The target is an N-acetyltransferase from Actinomycetes, and the binder is an antibody Fv with a heavy chain (HC) and a light chain (LC).

Target sequence: MYSSVSLPVEATESAPALRLRPWRAADIDQLIEICRDPGLRRYTSASVDSTADGVRWVETQDSGWAAGQRFSFAVVGDERVLGNVVLKEFADGGATAEVGYWIAAWARGQGLAPRALDVLTQWAGETFVALERLVLLHQVDNVASCRVAQKCGFALEQTLTPAPPRFPLEGHLHVRRR

Starting design: VH: QVQLVQSGAEVKKPGSSVKVSCKASGGSSNINVISWVRQAPGQGLEWMGWIDSNKDIINYAQKFQGRVIITADESSNTAYMELNSLKSEDTAVYYCAKAMGDLDSYYWNSDLTILEIWGQGTMVTVSS VL: DIVLTQTPLSLPVSLGDQASISCRSSQSVKLGYSTDLVHWYLQKPGQSPKLLIYKVSNRFSGVPDRFSGSGSGTDFTLKISRVEAEDLGVYFCSQADEYAIVTFGAGTKLELK

Predicted starting complex, target first:
Amino acid sequence: MYSSVSLPVEATESAPALRLRPWRAADIDQLIEICRDPGLRRYTSASVDSTADGVRWVETQDSGWAAGQRFSFAVVGDERVLGNVVLKEFADGGATAEVGYWIAAWARGQGLAPRALDVLTQWAGETFVALERLVLLHQVDNVASCRVAQKCGFALEQTLTPAPPRFPLEGHLHVRRR
Amino acid sequence: QVQLVQSGAEVKKPGSSVKVSCKASGGSSNINVISWVRQAPGQGLEWMGWIDSNKDIINYAQKFQGRVIITADESSNTAYMELNSLKSEDTAVYYCAKAMGDLDSYYWNSDLTILEIWGQGTMVTVSS
Amino acid sequence: DIVLTQTPLSLPVSLGDQASISCRSSQSVKLGYSTDLVHWYLQKPGQSPKLLIYKVSNRFSGVPDRFSGSGSGTDFTLKISRVEAEDLGVYFCSQADEYAIVTFGAGTKLELK
């Protein structure tokens, strides 16, 4: 069962160690607090606003792990949930998958996303032998995601046409190849 | 377990309006993204529009532009679809459906088109 | 606008048969790098539609592994490896464009011979 996977993120001279692990029911109160951030809500199509929402969300992640279709990791430091990284959307017979991430508002600006995403990427390549490409998408106004993609070796390969009303600006598709 | 409960069947005259409600229940207070889909008797499914209530964004199918009004009330966890200037060909079962949604930093419109949970349907009959 | 053509419109089967349903799109629509926004629903008699497969090949939670989806570009297929009685009903494909405008196929009725 994948629910026992736990991935260390090594400390640096300037930053403490982190851990990537599956989400737990015990994380729900922190997830509710994180989801109060308007900045996060801008980029998502769901939210966790109650304990019942959290239970359902965690159960959905557990189902994704069990089915091998979606792998969400809580990014944890000092017993605090700081963000999320996810491997999802397998396509092309398993040769392509998408990565996503978010960092809690109070934890942003500390380089957590690139560190967590690099560990996820390494784990994905070791775990899924058919995987050849990882993709990361963002709207062009999300400069932070663009920088994270660059830092993690996700080269910009395509500019995506606007899709109003939800995505009124161009998008970027970044790709990291084996 | 989230459920969508719709208002009851309606019989309407041509030229009138109908407003169907769709309430999310089962311990969740969010309705996030709701689509409306109708099915005429013996026919297939026809998408009418969706609302993203968190962002106050609405998108209508071109066929219904100007006749349909989709709204949501987050405090009551209820979405509404109003169809104006009813005709006999508007006789159909009207469904609401909740999108799967995605809590990731992921933006392209992939998940809001996945209709995860459907209401029981509301029969609207338009006849003189 | 996208037009989805489902074939066949009626598919008589015996229990235990393999079934295959085709959904052909009038145009290729991919979101991002390779994501096709094609989904499959089952509507059993007297019931609301239920999600089976999303984004071509992802089984929704609780859907048996005898259901599988495949395809790319304009040609998509739903397969049932061994039909059971609870699988009878009307199958709809849907496709969304980059603006999240949704189109449904006309449906395929899976029924006993």

The site spans helices, strands and loops, including target residues 41–50 and 160–167. Numbering runs sequentially along each chain, and residues without an HC or LC label belong to the target. All structures are modeled, and every statement about binding is a prediction drawn from them, not a measurement. Each trial mutates the incumbent, the best design so far, and is compared with it.

## Trial 1: HC 105

The mutation is S to T at HC position 105, in CDR-H3, where serine grazes Y43. Predicted binding is essentially unchanged, and the incumbent stays. Threonine hydrogen-bonds to the backbone of Y101, but HC N32 loses contact with A46, so the changes may offset each other.

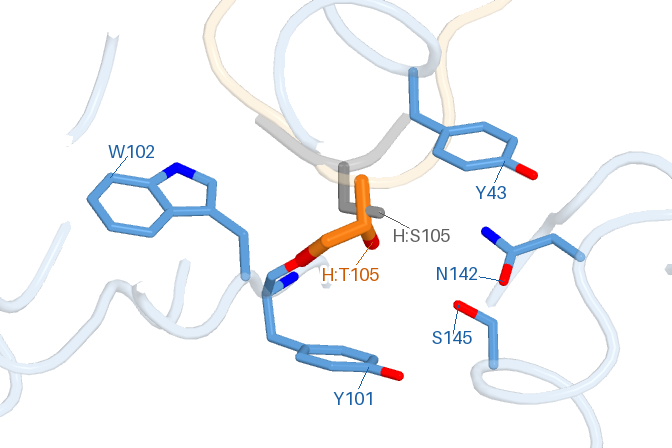
S to T at HC position 105 is shown near target Y43, Y101 and W102, with the old side chain gray, the new one orange and target residues blue. Here and below, any dashes link polar atoms that lie close in one sampled model; only those that persist from model to model count as bonds in the text.

## Trial 2: HC 103 and 107

This trial combines L to D at HC position 103 with Y to D at HC position 107. The leucine packs against L31, C35 and W57, and the tyrosine against H138, Q139 and F167. The pair is predicted to impair binding severely and is dropped. The variant cannot be placed reliably on the target. Burying carboxylates in largely nonpolar surroundings is probably costly, though neither mutation is isolated.

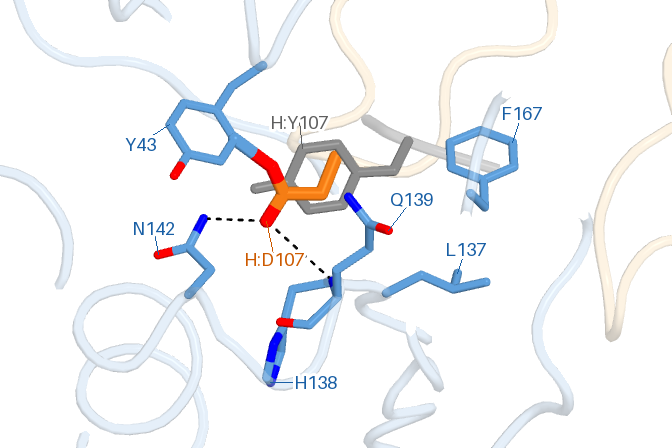
Y to D at HC position 107 is shown with target H138, Q139 and F167.

## Trial 3: HC 106, 107 and 109

The HC mutations are Y to W at position 106, Y to F at 107 and N to H at 109. HC Y106 skims Y43, HC Y107 rests on H138, Q139 and F167, and HC N109 also meets F167. The variant is predicted to bind about as tightly as the incumbent and is not kept. Tryptophan packs on Y43 and takes over the partners of HC Y107, phenylalanine shifts to L137, and histidine makes no lasting contact. One ring appears to stand in for another.

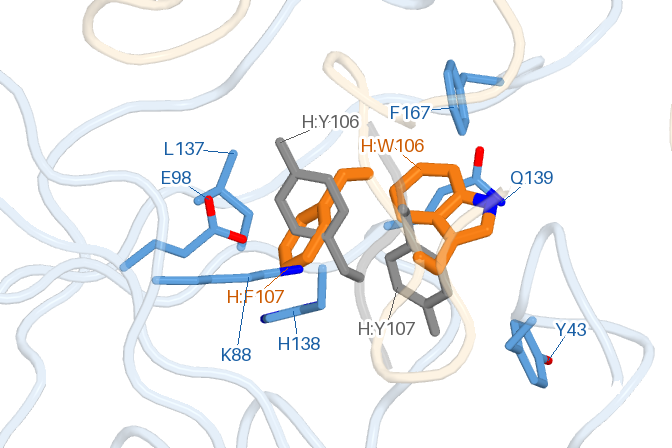
Y to W at HC position 106 and Y to F at 107 are shown with target Y43, L137, H138, Q139 and F167.

## Trial 4: HC 30 and 54

N to Y is introduced at HC positions 30 and 54. The first asparagine, in CDR-H1, brushes S47, D49 and D53, and the second, in CDR-H2, brushes R41. Predicted binding holds level, so the incumbent remains. HC Y30 packs on D53 and hydrogen-bonds to R56, while HC Y54 lies against R41. Contacts with these charged, probably exposed residues seem to add little.

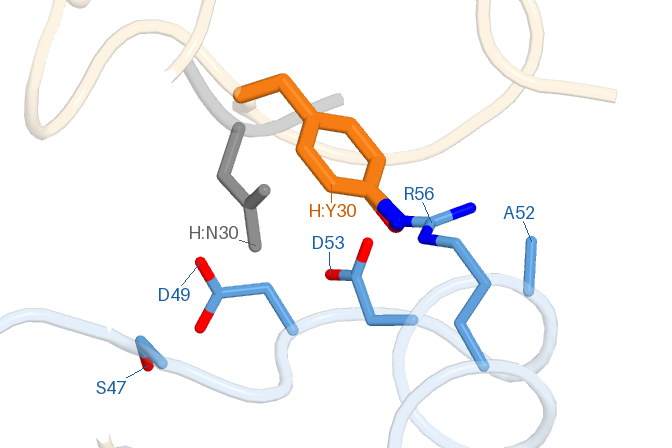
N to Y at HC position 30 is shown with target D49, D53 and R56.

## Trial 5: HC 55 and 105

K to D at HC position 55 accompanies S to A at HC position 105. The lysine hydrogen-bonds to the backbones of R41 and T44, packs on R42 and lies near the like-charged R166, while the serine grazes Y43. This design is predicted to bind more weakly and is discarded. Aspartate only brushes R166, and alanine makes glancing contacts. Losing the lysine's backbone bonds plausibly outweighs any relief of repulsion, although the alanine may contribute.

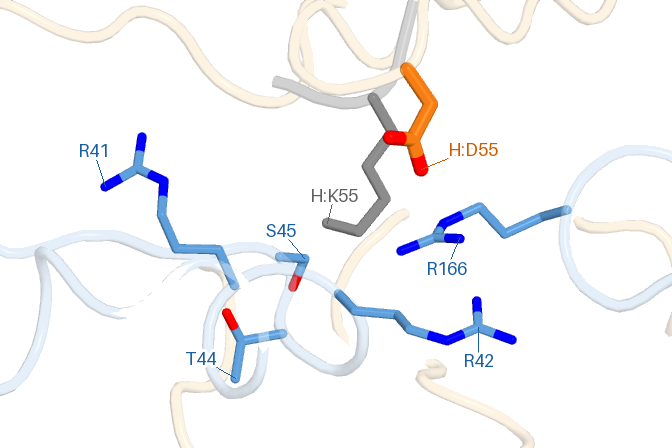
K to D at HC position 55 is shown with target R41, R42, T44 and R166.

## Trial 6: HC 105 and 109, LC 32

The mutations are S to L at HC position 105, N to H at HC position 109 and G to D at LC position 32. The serine lightly touches Y43, the asparagine packs on F167, and the glycine skirts L137, L160 and L173. No appreciable change in binding is predicted, and none is retained. Leucine packs on L40, Y43, T44 and W102, histidine meets R166 and F167, and aspartate contacts L160 and the T161 backbone. HC D104 meanwhile loses N84 and V86, which may cancel the gains.

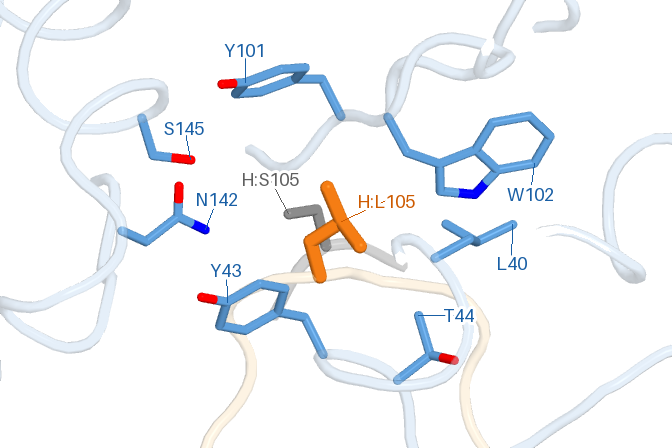
S to L at HC position 105 is shown with target L40, Y43, T44 and W102.

## Trial 7: LC 101

The mutation is I to T at LC position 101, a CDR-L3 residue with no persistent target contact. It is predicted to improve binding and enters the incumbent. Threonine makes no steady contact either. Elsewhere, HC N32 and HC D104 lose interactions, and LC K55 approaches the like-charged R70. These contacts do not explain the gain.

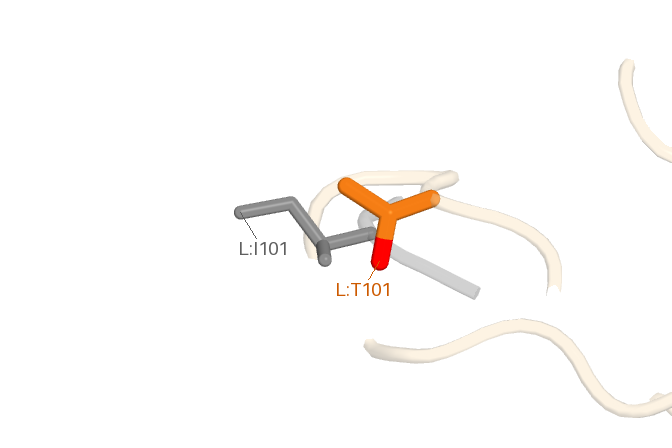
I to T at LC position 101 is shown, with no target residue near enough to draw.

## Trial 8: LC 98

E to R at LC position 98 replaces a glutamate that just reaches A163. Binding is predicted to stay much the same, and the mutation is set aside. Arginine hydrogen-bonds to T161 and the P162 backbone and packs on A163. Losses elsewhere, including the contact of HC W108 with G171, may balance these additions.

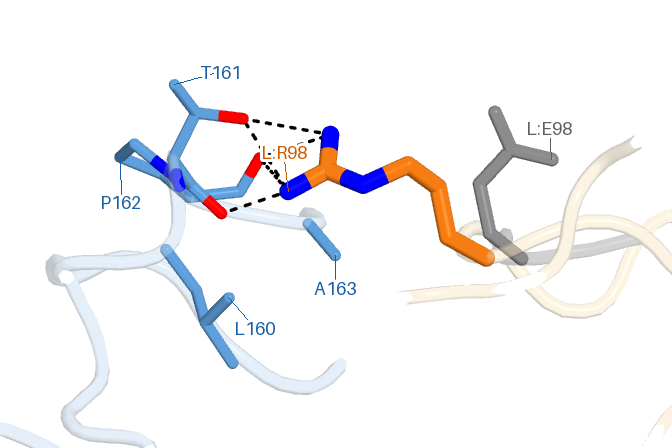
E to R at LC position 98 is shown with target T161, P162 and A163.

## Trial 9: HC 103 and 105

L to V at HC position 103 is paired with S to G at HC position 105. In the current incumbent, the leucine sits among L31, C35, T44, A46, V48 and W57, and the serine hydrogen-bonds to K88 and touches G100. Together the mutations are predicted to impair binding, so both are dropped. Valine contacts A46, S47 and W57 but no longer reaches L31 or C35, and glycine loses the K88 bond. An underfilled pocket or a looser loop could be responsible.

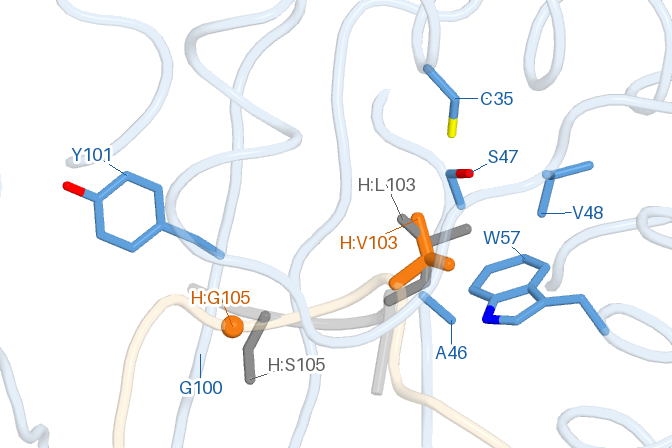
L to V at HC position 103 and S to G at 105 are shown with target C35, A46, W57 and G100.

## Trial 10: HC 28

S to N at HC position 28 alters a CDR-H1 residue that hydrogen-bonds to D53. The variant is predicted to bind more weakly and is rejected. Asparagine only skims S50, while HC S29 takes up the D53 bond. The longer side chain may shift the loop unfavorably, but with that bond replaced, the contacts explain the decline only in part.

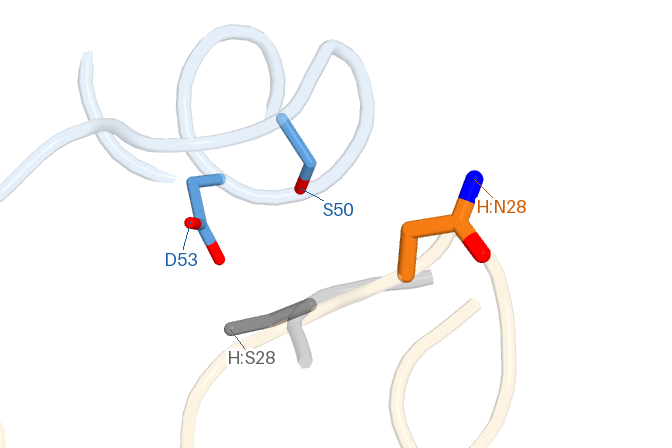
S to N at HC position 28 is shown with target S50 and D53.

## Trial 11: HC 55

The mutation is K to Y at HC position 55, where lysine bonds to the R41 and T44 backbones and lies against R42 and R166. It is predicted to impair binding sharply, and the incumbent stands. Tyrosine keeps only the R41 bond, and a new salt bridge from HC D52 to R166 does not compensate. With trial 5, this suggests that lysine's long, flexible chain and terminal amine suit these backbone carbonyls.

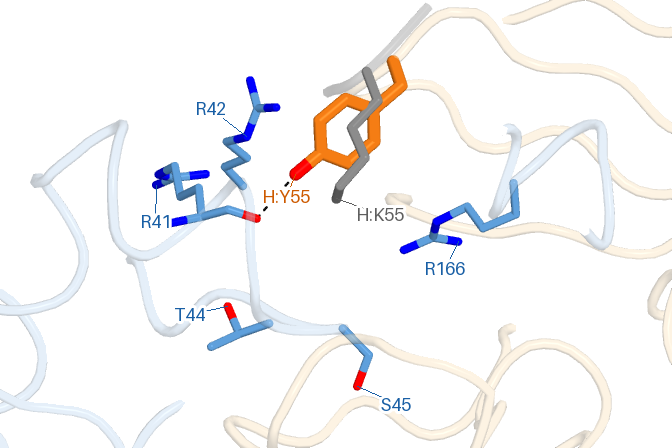
K to Y at HC position 55 is shown with target R41, R42, T44 and R166.

## Trial 12: HC 106 and 111, LC 99

This trial makes Y to V at HC position 106, D to Y at HC position 111 and Y to W at LC position 99. HC Y106 packs on L40, Y43 and W102 and hydrogen-bonds to Y101 and R108. HC D111 grazes S45 and R70, and LC Y99 covers A163 and P164. The combination is predicted to bind more weakly and is not adopted. Valine settles on Y43 and T44, the new tyrosine bonds to R70, and tryptophan keeps its predecessor's partners. HC residues 103, 105 and 108 each lose contact with a partner, suggesting a CDR-H3 disturbance that cannot be assigned to one mutation.

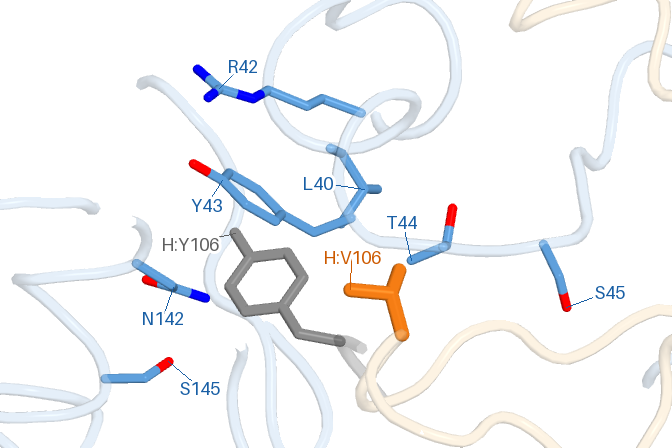
Y to V at HC position 106 is shown with target L40, Y43 and T44.

## Trial 13: HC 102, LC 32

D to L at HC position 102 comes with G to P at LC position 32. The aspartate forms a salt bridge with K88 and backbone hydrogen bonds with S45, and the glycine barely reaches L137. The pair is predicted to improve binding, and the variant becomes the incumbent. Leucine packs on R70, with its backbone bonding to W57 and R70, while proline packs on L160 and L173. HC L103 now bonds to S45, and HC D104 packs on K88. Added nonpolar packing or a stiffer CDR-L1 may help, but the separate contributions are unknown.

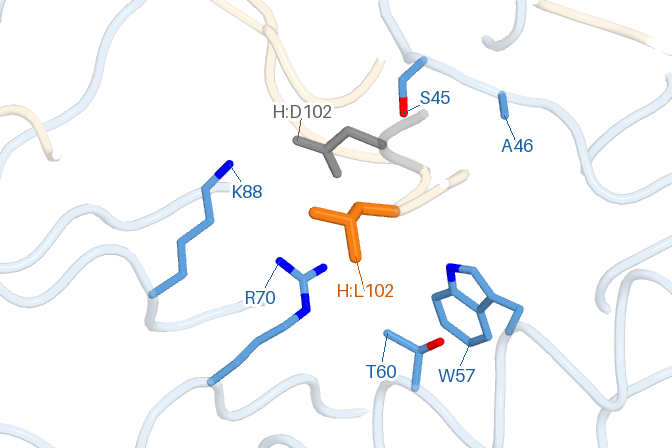
D to L at HC position 102 is shown with target S45, W57, R70 and K88.

## Trial 14: HC 30, 106 and 117

The HC mutations are N to V at position 30, Y to G at 106 and I to F at 117. The asparagine hydrogen-bonds to D49 and D53, the tyrosine packs on Y43 and Y101, and the isoleucine meets R56. The design is predicted to bind more tightly, and all three mutations carry forward. Valine rests on D49, glycine makes only light contacts, and phenylalanine lies against R56, where a ring can engage the positive charge. HC W108 gains contact with T161, and LC T35 with E89. Glycine may let the neighboring aromatics settle better, although no mutation is tested alone.

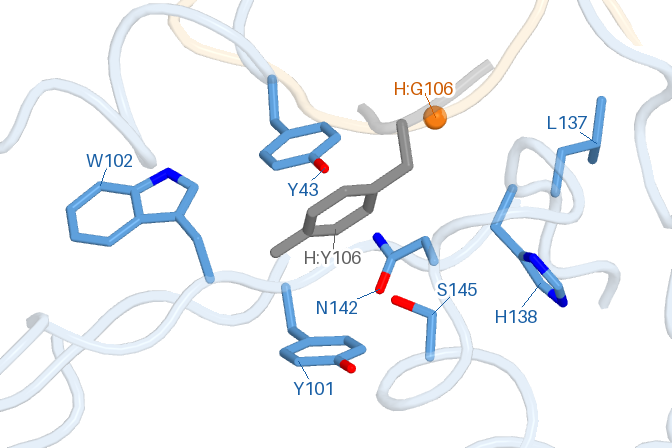
Y to G at HC position 106 is shown with target Y43, Y101, L137 and H138.

## Trial 15: HC 107 and 110, LC 99

The mutations are Y to F at HC position 107, S to T at HC position 110 and Y to L at LC position 99. HC Y107 packs into a patch including L137, H138, Q139, L160 and F167, and bonds to the backbones of T161, L169 and G171. HC S110 bonds to R166, and LC Y99 covers A163 and P164. Predicted binding barely moves, leaving the incumbent in place. Phenylalanine keeps the packing without the hydrogen bonds, threonine only grazes R166, and leucine retains A163. The ring at HC position 107 therefore seems more important than its hydroxyl.

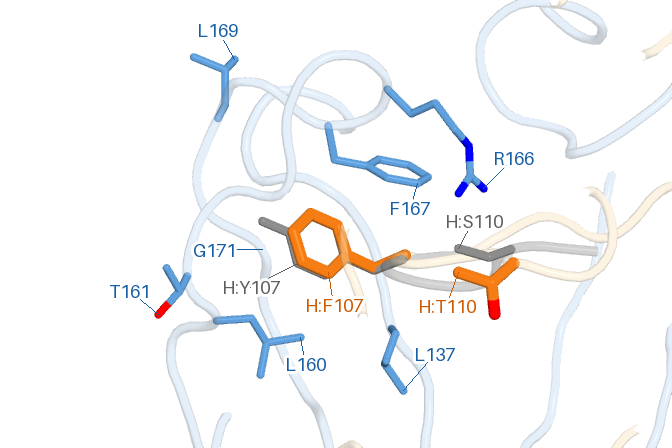
Y to F at HC position 107 and S to T at 110 are shown with target L137, L160, R166 and F167.

## Trial 16: HC 103

L to Y at HC position 103 replaces a side chain packed against C35, T44, W57 and W102. This mutation is predicted to impair binding and is discarded. The backbone bonds to S45 and W102 persist, but the ring lies against A46, S47 and W57, away from C35. Like valine in trial 9, tyrosine appears to fit this pocket less well than leucine.

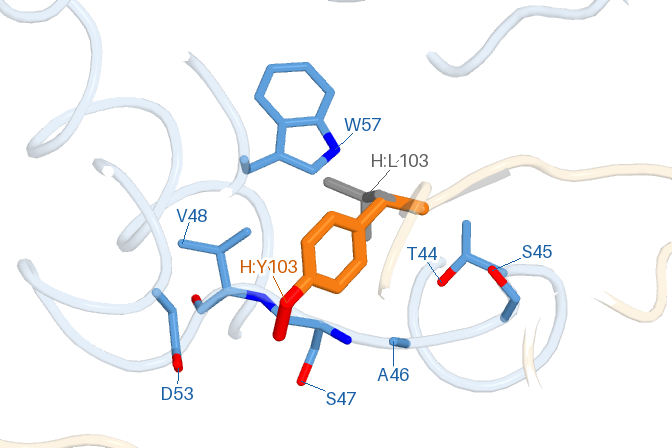
L to Y at HC position 103 is shown with target T44, A46, S47 and W57.

## Trial 17: LC 99

The mutation is Y to F at LC position 99, where tyrosine lies on A163 and P164. The variant is predicted to bind about equally well and is not retained. Phenylalanine preserves both contacts, which suggests that this nonpolar stretch has little use for the hydroxyl.

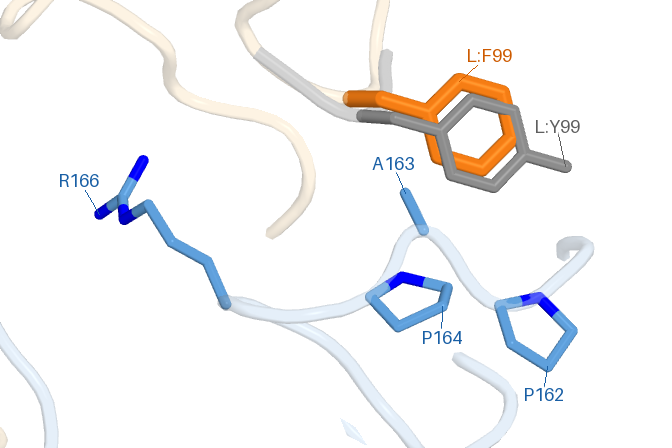
Y to F at LC position 99 is shown with target A163 and P164.

## The resulting design

The best design comes from trial 14 and is predicted to bind far more tightly than the starting Fv, with a confidently modeled interface. Its HC carries N to V at position 30, D to L at 102, Y to G at 106 and I to F at 117. Its LC carries G to P at position 32 and I to T at 101.

Final design: VH: QVQLVQSGAEVKKPGSSVKVSCKASGGSSVINVISWVRQAPGQGLEWMGWIDSNKDIINYAQKFQGRVIITADESSNTAYMELNSLKSEDTAVYYCAKAMGLLDSGYWNSDLTILEFWGQGTMVTVSS VL: DIVLTQTPLSLPVSLGDQASISCRSSQSVKLPYSTDLVHWYLQKPGQSPKLLIYKVSNRFSGVPDRFSGSGSGTDFTLKISRVEAEDLGVYFCSQADEYATVTFGAGTKLELK

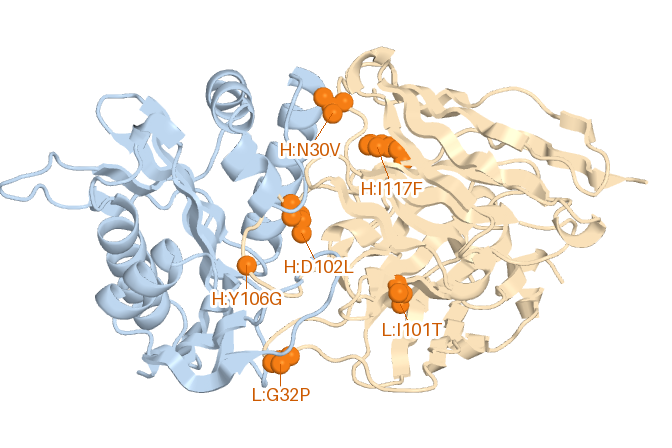
The final complex is shown with the target pale blue, the binder pale orange and side chains that differ from the start as orange spheres.

## What the target favors

The predictions favor an interface centered on CDR-H3. Leucine suits HC position 103, in the pocket lined by C35, T44, W57 and W102, and an aromatic ring suits HC position 107, against L137, L160 and F167. In CDR-H2, lysine is preferred at HC position 55 for bonding to the R41 and T44 backbones, despite the nearby arginines. Serine is preferred to asparagine at HC position 28, and either tyrosine or phenylalanine serves at LC position 99. HC D104 pairs with R70 and K88, HC W108 packs on L160, and LC Y33 covers T96, V135 and L173, although these positions are never varied.

Leucine at HC position 102 with proline at LC position 32 is favored as a pair, and valine, glycine and phenylalanine at HC positions 30, 106 and 117 as a group. Threonine at LC position 101 is favored for reasons that remain unclear. The predictions argue against placing aspartate at both HC 103 and 107, resizing the leucine at HC 103, or replacing HC K55 with an acidic or aromatic residue. Extra contacts alone often leave predicted binding unchanged, so preserving the fit of these anchors takes priority.